# Designing a Minibinder for the RRM Domain of HRB1

A tryptophan on a helix is the most distinctive residue of the site considered here, on an RNA recognition motif (RRM) of HRB1, a serine/arginine-type shuttling mRNA binding protein of Saccharomyces cerevisiae. Near it lie a strand bearing histidine and aspartate, and a loop rich in glycine and acidic residues.

Target sequence: HEVIVKNLPASVNWQALKDIFKECGNVAHADVELDGDGVSTGSGTVSFYDIKDLHRAIEKYNGYSIEGNVLDVKSKES

Starting binder, 94 residues: MLSYEEKREAARLFVREVARARGVEREAFAVLAREAEAFLAGAEYPNYTPEEYLDNLLYQIVNQYKKLRRRYGVEVRDPRLARLMDRFAREHGL

The two are predicted to dock like this:
Amino acid sequence: HEVIVKNLPASVNWQALKDIFKECGNVAHADVELDGDGVSTGSGTVSFYDIKDLHRAIEKYNGYSIEGNVLDVKSKES
Amino acid sequence: MLSYEEKREAARLFVREVARARGVEREAFAVLAREAEAFLAGAEYPNYTPEEYLDNLLYQIVNQYKKLRRRYGVEVRDPRLARLMDRFAREHGL
Repeated sequence: HEVIVKNLPASVNWQALKDIFKECGNVAHADVELDGDGVSTGSGTVSFYDIKDLHRAIEKYNGYSIEGNVLDVKSKES
Repeated sequence: MLSYEEKREAARLFVREVARARGVEREAFAVLAREAEAFLAGAEYPNYTPEEYLDNLLYQIVNQYKKLRRRYGVEVRDPRLARLMDRFAREHGL
């Protein structure tokens, strides 16, 4: 049960990403995509144990603003 | 399943692997290597147990290696690190 998160500020590492989404439920893993220079691409994924927490995460954080960046949060599978 | 000690060993081997790396491999892992070093030195993280933190750190490391293998042909050189990472990846469906 994963969401894809886009438009993350560069300041959001995997720890920050996990911390943010832990407010929605029990987070299994958070991953921030890094390019070949080790720099965040602005995309990441968050996995949940429970589908209800995935739905809560989309509802809460899609359109949420961090450091002026409006997040895009969608289910990885449709 | 990897034990906590096996995961710590993977982190130690990873730090060593990056310390000997150059170019793209070194740059791509610089942040993760610093995080692994801090964890191994006893850094504490208020929102995480050590087990949770290390598990997610390794998750991030394995994903970055998969990307670098595909794009740059970067391979893990230490055979023990390679085995531990492969087992970790299988356990997590990576």

All structures and outcomes below are computed, so each change in binding is a prediction rather than a measurement. Every candidate is made by mutating the binder, starting from the best design so far, and is compared with that design.

## The tryptophan and the acidic loop

The first candidate carries Leu57Ile in binder helix 3, where leucine rests against the target's Trp14. The mutation is expected to reduce affinity greatly, and the starting design stays. No reliable bound structure emerges, so the reason must be inferred: isoleucine matches leucine in size but branches closer to the backbone, which may suit neither the helix nor the fit against the indole ring.

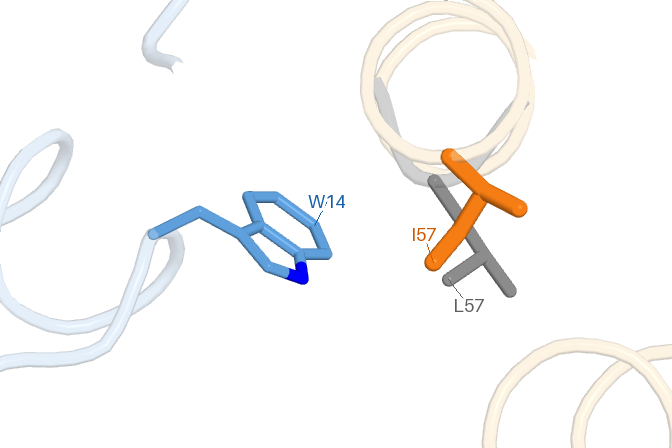
Leu57Ile beside target Trp14, with the old side chain in gray, the new one in orange and the target in blue. In every panel, a dashed line is a polar contact in that particular model; the description keeps to bonds found in a majority of the models.

In helix 2, Glu27Arg replaces a glutamate that lies against the target's similarly charged Asp37. This candidate is expected to enhance affinity greatly and becomes the best design so far. Arg27 forms a salt bridge with Asp37, and binder Val24 gains contact with target Gly36. Exchanging repulsion for attraction probably lets the helix settle against the acidic loop.

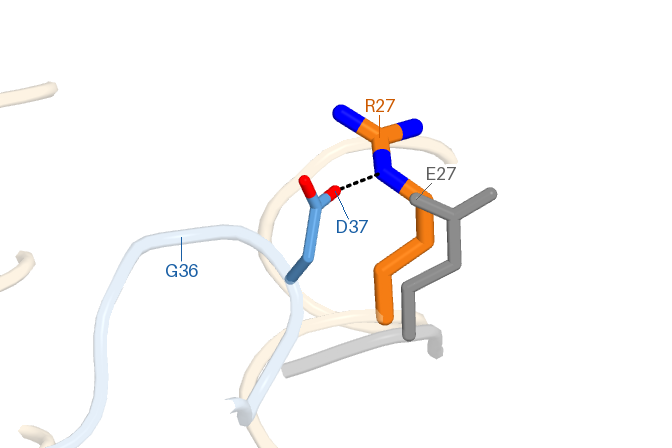
Glu27Arg with target Gly36 and Asp37.

Tyr72His alters a helix 3 residue that just grazes target Gly36. It is expected to reduce affinity, so tyrosine stays. Histidine makes no lasting contact with the target. Its smaller ring may fall short of the loop, although so faint a contact is an incomplete explanation.

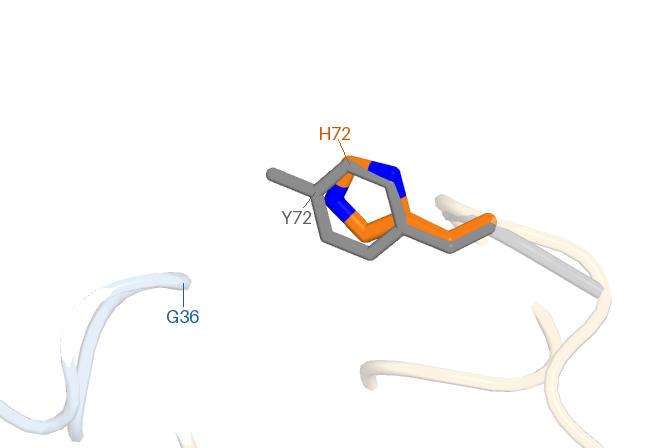
Tyr72His near target Gly36.

## The binding face and the scaffold behind it

The next candidate combines Leu32His, Glu52His and Tyr59Phe. Leu32 in helix 2 touches target Leu34. In helix 3, Glu52 forms salt bridges with target Lys18 and Lys22, while Tyr59 lies over target His29 and Asp31. Together the mutations are expected to reduce affinity sharply, and none is kept. The binder can no longer be placed with confidence. Losing the charge opposite the lysines is a plausible cause, but its effect cannot be separated from the others.

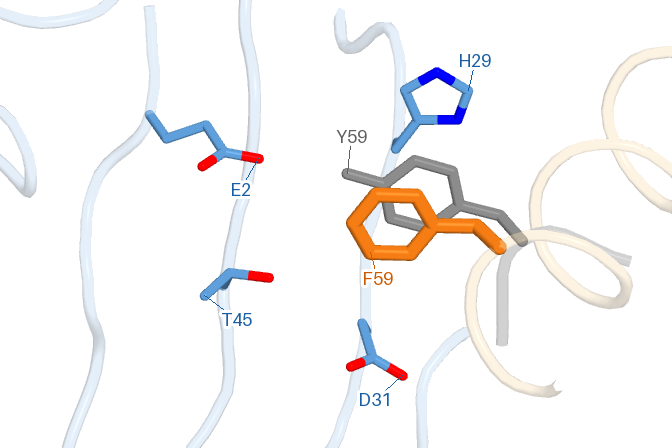
Tyr59Phe with target Glu2, His29, Asp31 and Thr45.

Glu9Ala and Val18Ile in helix 1 come with Tyr65Leu in helix 3, all at positions lacking sustained target contact. The combination is expected to enhance affinity, and all three mutations are carried forward. The new side chains make no sustained contact either, so the interface does not explain the gain. Better helix stability or internal packing is possible, but no single mutation can be credited.

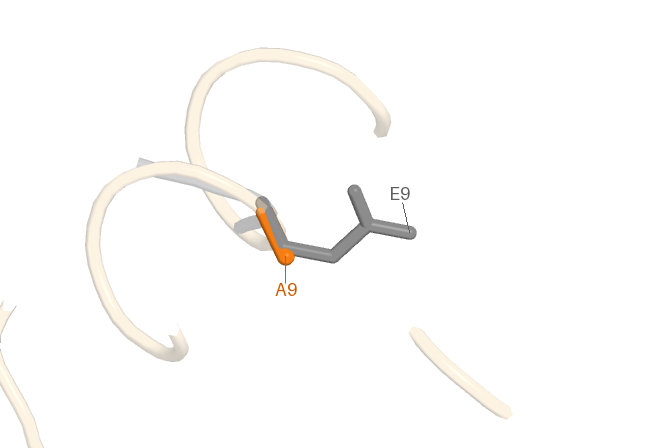
Glu9Ala, with no target residue near enough to be drawn.

Glu52Ile, Tyr53Thr and Asp55Glu change a short stretch of helix 3. Glu52 pairs with the target's lysines, Tyr53 lies against target Trp14 and Gln15 and hydrogen bonds to the latter, and Asp55 hydrogen bonds to target His29. This set is expected to reduce affinity greatly and is discarded. The bound arrangement becomes uncertain, perhaps because both a complementary charge and an aromatic surface are withdrawn from the target helix.

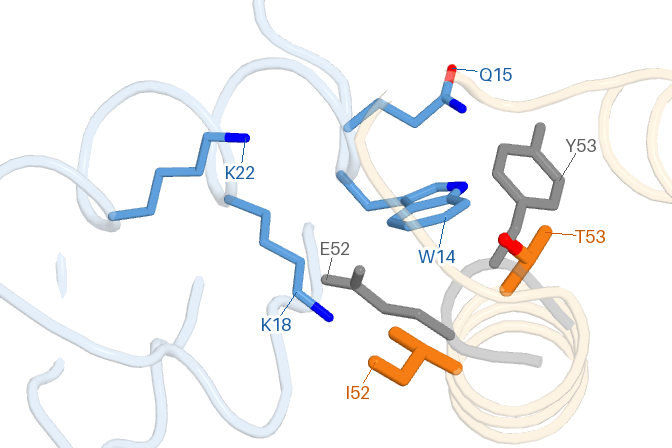
Glu52Ile and Tyr53Thr with target Trp14, Gln15, Lys18 and Lys22.

## The loop glycine and the neighboring strand

Val24Ser puts a small polar side chain in helix 2, where valine leans on target Gly36. The mutation is expected to reduce affinity, and valine is retained. Serine only brushes the glycine, and binder Ala28 also loses its packing there. Because glycine leaves its backbone exposed, a compact nonpolar group probably covers it better than a hydroxyl does.

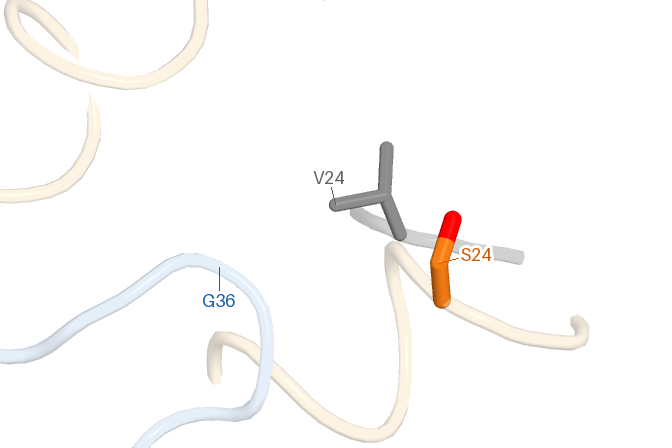
Val24Ser beside target Gly36.

One turn along the helix, Ala28Tyr replaces an alanine that sits against target Gly36, their backbones joined by a hydrogen bond. Tyrosine here is expected to reduce affinity severely and is not adopted. No dependable model of the complex results. A bond between backbones requires a close approach, which likely leaves no room for a large ring.

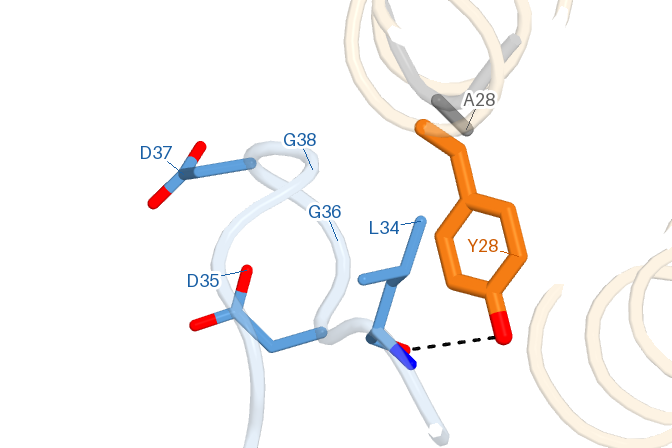
Ala28Tyr with the target loop from Leu34 to Gly38.

Another candidate joins Arg27Gln, Leu57Phe and Asn63Glu. Arg27 supplies the salt bridge to target Asp37, Leu57 contacts target Trp14, and Asn63 in helix 3 hydrogen bonds to target Asp31. The three are expected to reduce affinity greatly and are dropped. The binder's position is unresolved, and each mutation offers a possible cause: glutamine removes a positive charge, phenylalanine may crowd the tryptophan, and glutamate sets one acid beside another.

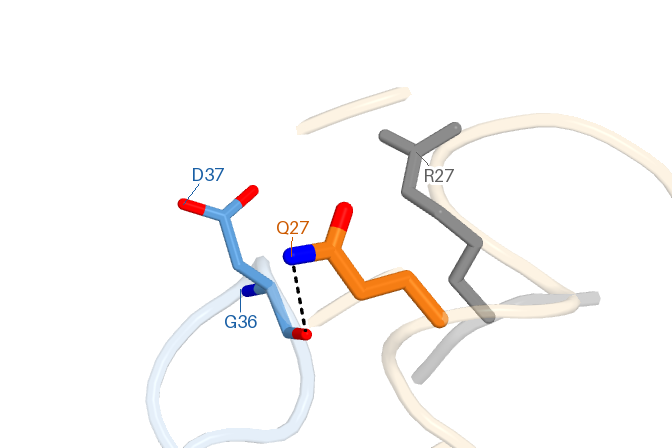
Arg27Gln with target Gly36 and Asp37.

Ala28Leu, Asp55Asn and Tyr59Asn span the loop and strand contacts. Binder Ala28 meets target Gly36, and Asp55 bonds to target His29. Tyr59 covers target His29 and Asp31 and, in the best design so far, also hydrogen bonds to target Glu2. The candidate is expected to reduce affinity by a wide margin and is set aside. It yields no trustworthy complex. Crowding at position 28 would agree with Ala28Tyr, though the changes facing the strand may also contribute.

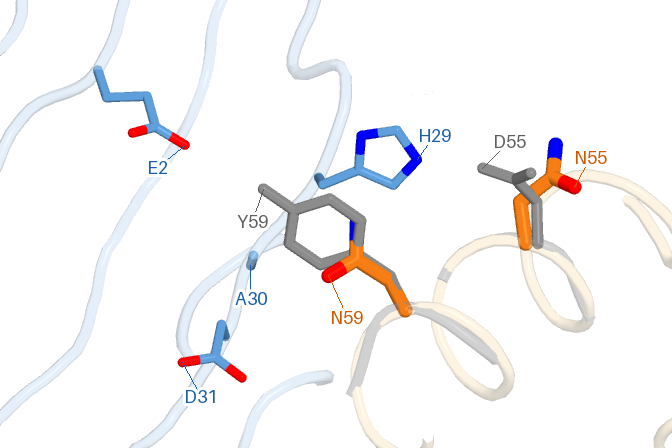
Tyr59Asn and Asp55Asn, laid onto the earlier design's pose, with target Glu2, His29, Ala30 and Asp31.

## The edges of the interface

Asn47Asp falls in the binder loop before helix 3, where the asparagine's backbone hydrogen bonds to target Lys22. It is expected to reduce affinity greatly, so asparagine remains. The model gives no secure placement, and the original contact does not explain why, since aspartate has the same backbone. The added charge may be repelled by nearby target Asp19, or it may reshape the binder loop.

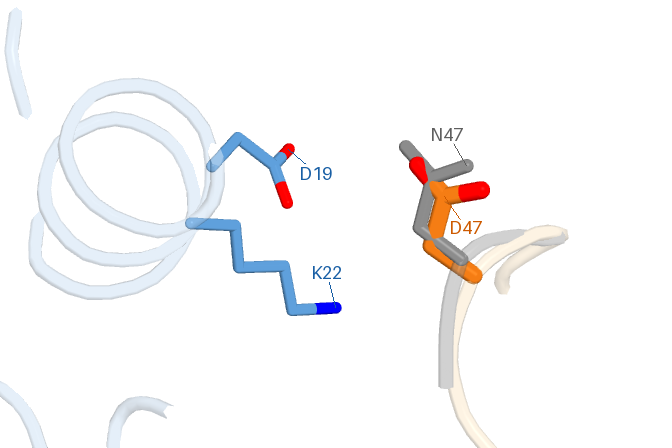
Asn47Asp with target Asp19 and Lys22.

Ala11Leu, Val24Arg and Tyr72Ala are tested together. Ala11 in helix 1 has no regular target partner, whereas Val24 rests on target Gly36 and Tyr72 skims it. These mutations are expected to reduce affinity steeply, and none is carried forward. Arg24 only grazes target Gly36 and Asp37, while Leu11 and Ala72 make no lasting contact. Binder Ala28 loses its packing against Gly36, and binder His92 loses a hydrogen bond to target His29. The resemblance to Val24Ser suggests a looser fit at the loop, without isolating the cause.

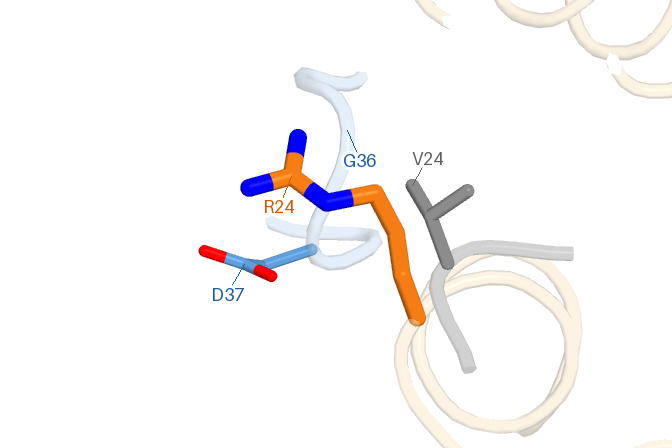
Val24Arg with target Gly36 and Asp37.

## Along the strand and into the loop

Tyr59Met exchanges the ring that covers target His29 and Asp31, and the hydroxyl that bonds to target Glu2, for a flexible chain. This mutation is expected to reduce affinity greatly, and tyrosine is kept. No convincing bound structure is obtained. Methionine probably cannot replace either the flat surface over the strand or the hydrogen bond donor at its tip.

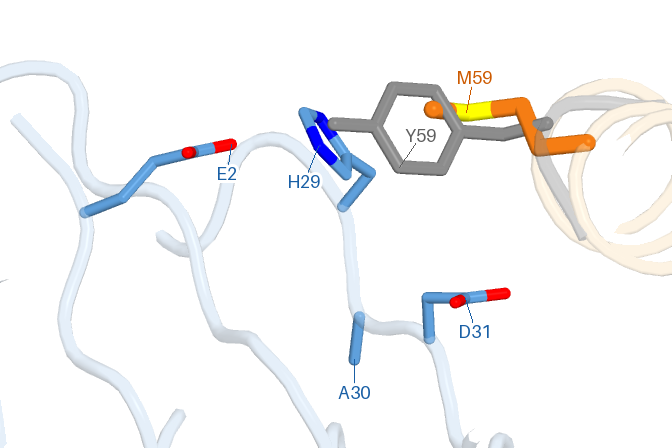
Tyr59Met with target Glu2, His29, Ala30 and Asp31.

Val24Ala, Ala28Met and Gln64Met all face the target loop. Binder Val24 and Ala28 contact its Gly36, while Gln64 in helix 3 touches its Leu34 and bonds to the backbone of its Asp35. Jointly they are expected to reduce affinity sharply, leaving the best design so far unchanged. The complex is poorly defined. Bulk at position 28 is again a suspect, alongside lost valine packing and the loss of glutamine's amide.

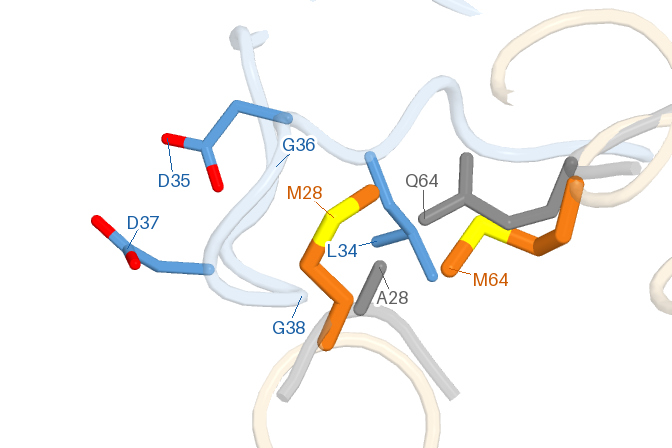
Ala28Met and Gln64Met, laid onto the earlier design's pose, with target Leu34 through Gly38.

The candidate bearing Arg27Lys, Ala28Leu and Tyr59Gly alters, respectively, the salt bridge to target Asp37, the close contact with target Gly36 and the cover over the target strand. It is expected to reduce affinity greatly and is not retained. No binding orientation is well supported. Lysine preserves the charge, and single mutations have already shown positions 28 and 59 to be sensitive, so the result says little about lysine itself.

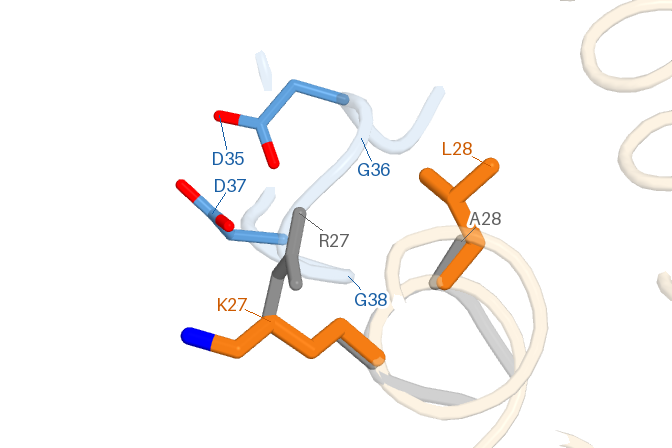
Arg27Lys and Ala28Leu, laid onto the earlier design's pose, with target Asp35 through Gly38.

In helix 3, Lys67Arg changes a lysine that forms a salt bridge with target Glu33 and bonds to the backbone of target Leu34. Arginine is expected to enhance affinity, making this the best design so far. It stays against Glu33 but shifts its salt bridge to target Asp31, which loses its hydrogen bond with binder Asn63. Binder Gln64 gains a bond to the Leu34 backbone, and Tyr72 settles against target Gly36. The longer reach and broad charged group of arginine probably permit this rearrangement.

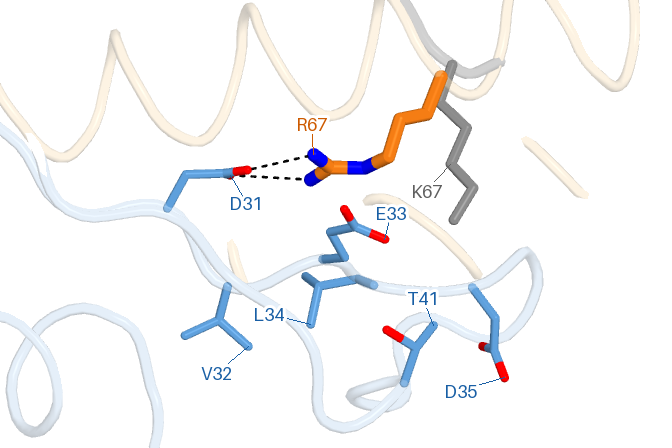
Lys67Arg with target Asp31 through Asp35 and Thr41.

## Around the strand histidine

His92Asn modifies a helix 4 residue that lies against target His29. Affinity is expected to remain about the same, and histidine stays. Asparagine makes only a glancing contact with His29, which suggests that close packing at this position contributes little.

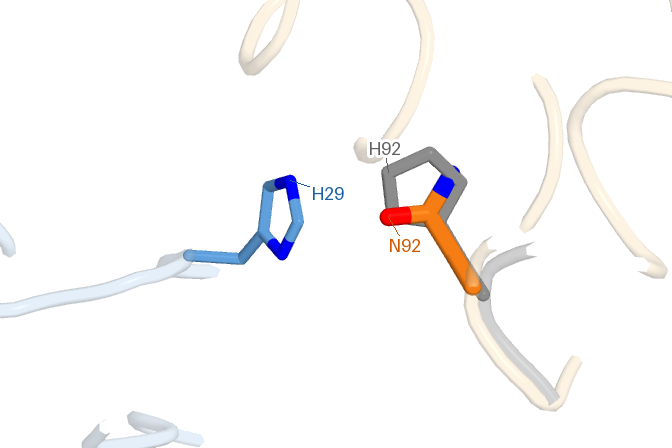
His92Asn beside target His29.

Asn56Gln lengthens a helix 3 side chain that touches the target's Trp14 and His29 and hydrogen bonds to its Lys18 and the backbone of its Ala30. The mutation is expected to reduce affinity greatly and is rejected. Glutamine keeps the packing and the Ala30 bond and adds a bond to the backbone of target Ala28, but it now merely touches Lys18. Elsewhere, hydrogen bonds disappear between binder Glu35 and target Gln15 and between binder Asn47 and target Lys22, while binder Tyr48 trades packing against target Asp19 for Trp14. The extra methylene probably shifts the binder along the target helix, so a local gain comes at a wider cost.

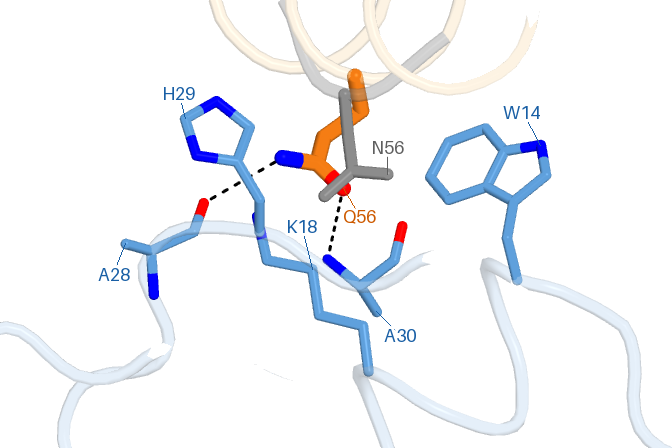
Asn56Gln with target Trp14, Lys18, Ala28, His29 and Ala30.

## The interface as a whole

The best design overall is the Lys67Arg candidate, which also carries Glu9Ala, Val18Ile, Glu27Arg and Tyr65Leu. Together these mutations are expected to enhance affinity greatly over the starting design, and the interface is modelled with confidence.

Final sequence: MLSYEEKRAAARLFVREIARARGVERRAFAVLAREAEAFLAGAEYPNYTPEEYLDNLLYQIVNQLKRLRRRYGVEVRDPRLARLMDRFAREHGL

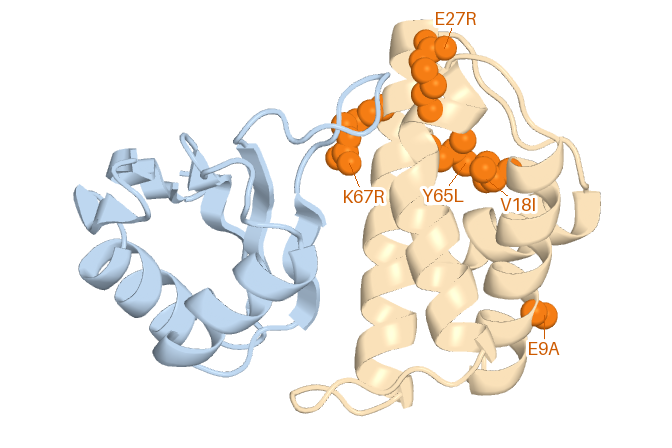
The final complex, with the target in pale blue, the binder in pale orange and side chains that differ from the start as orange spheres.

The predictions favor a binder that surrounds target Trp14 with Tyr53, Asn56, Leu57 and Gln60 and offers it a hydrogen bond from Glu35. Shape appears critical here: position 56 favors the shorter amide, and position 57 favors leucine over its isomer. Along the same target helix, the favored design sets acidic Glu52 opposite the lysines, although this position is never varied alone, and keeps a neutral asparagine at binder position 47. Over the target strand, it uses an aromatic hydrogen bond donor, Tyr59, and bonds to the backbone through the amides of Asn56 and Gln60. Binder His92 appears less important.

Toward the target's acidic residues, the predictions favor arginine at binder positions 27 and 67, paired with Asp37 and Asp31 respectively. The target loop is best met by compact, nonpolar Val24 and small Ala28, with Tyr72 alongside and Gln64 bonding to its backbone. The changes to avoid are negative charge at binder positions 27 and 47, bulk at 28, loss of the ring at 59, and even modest changes of length or branching beside the tryptophan.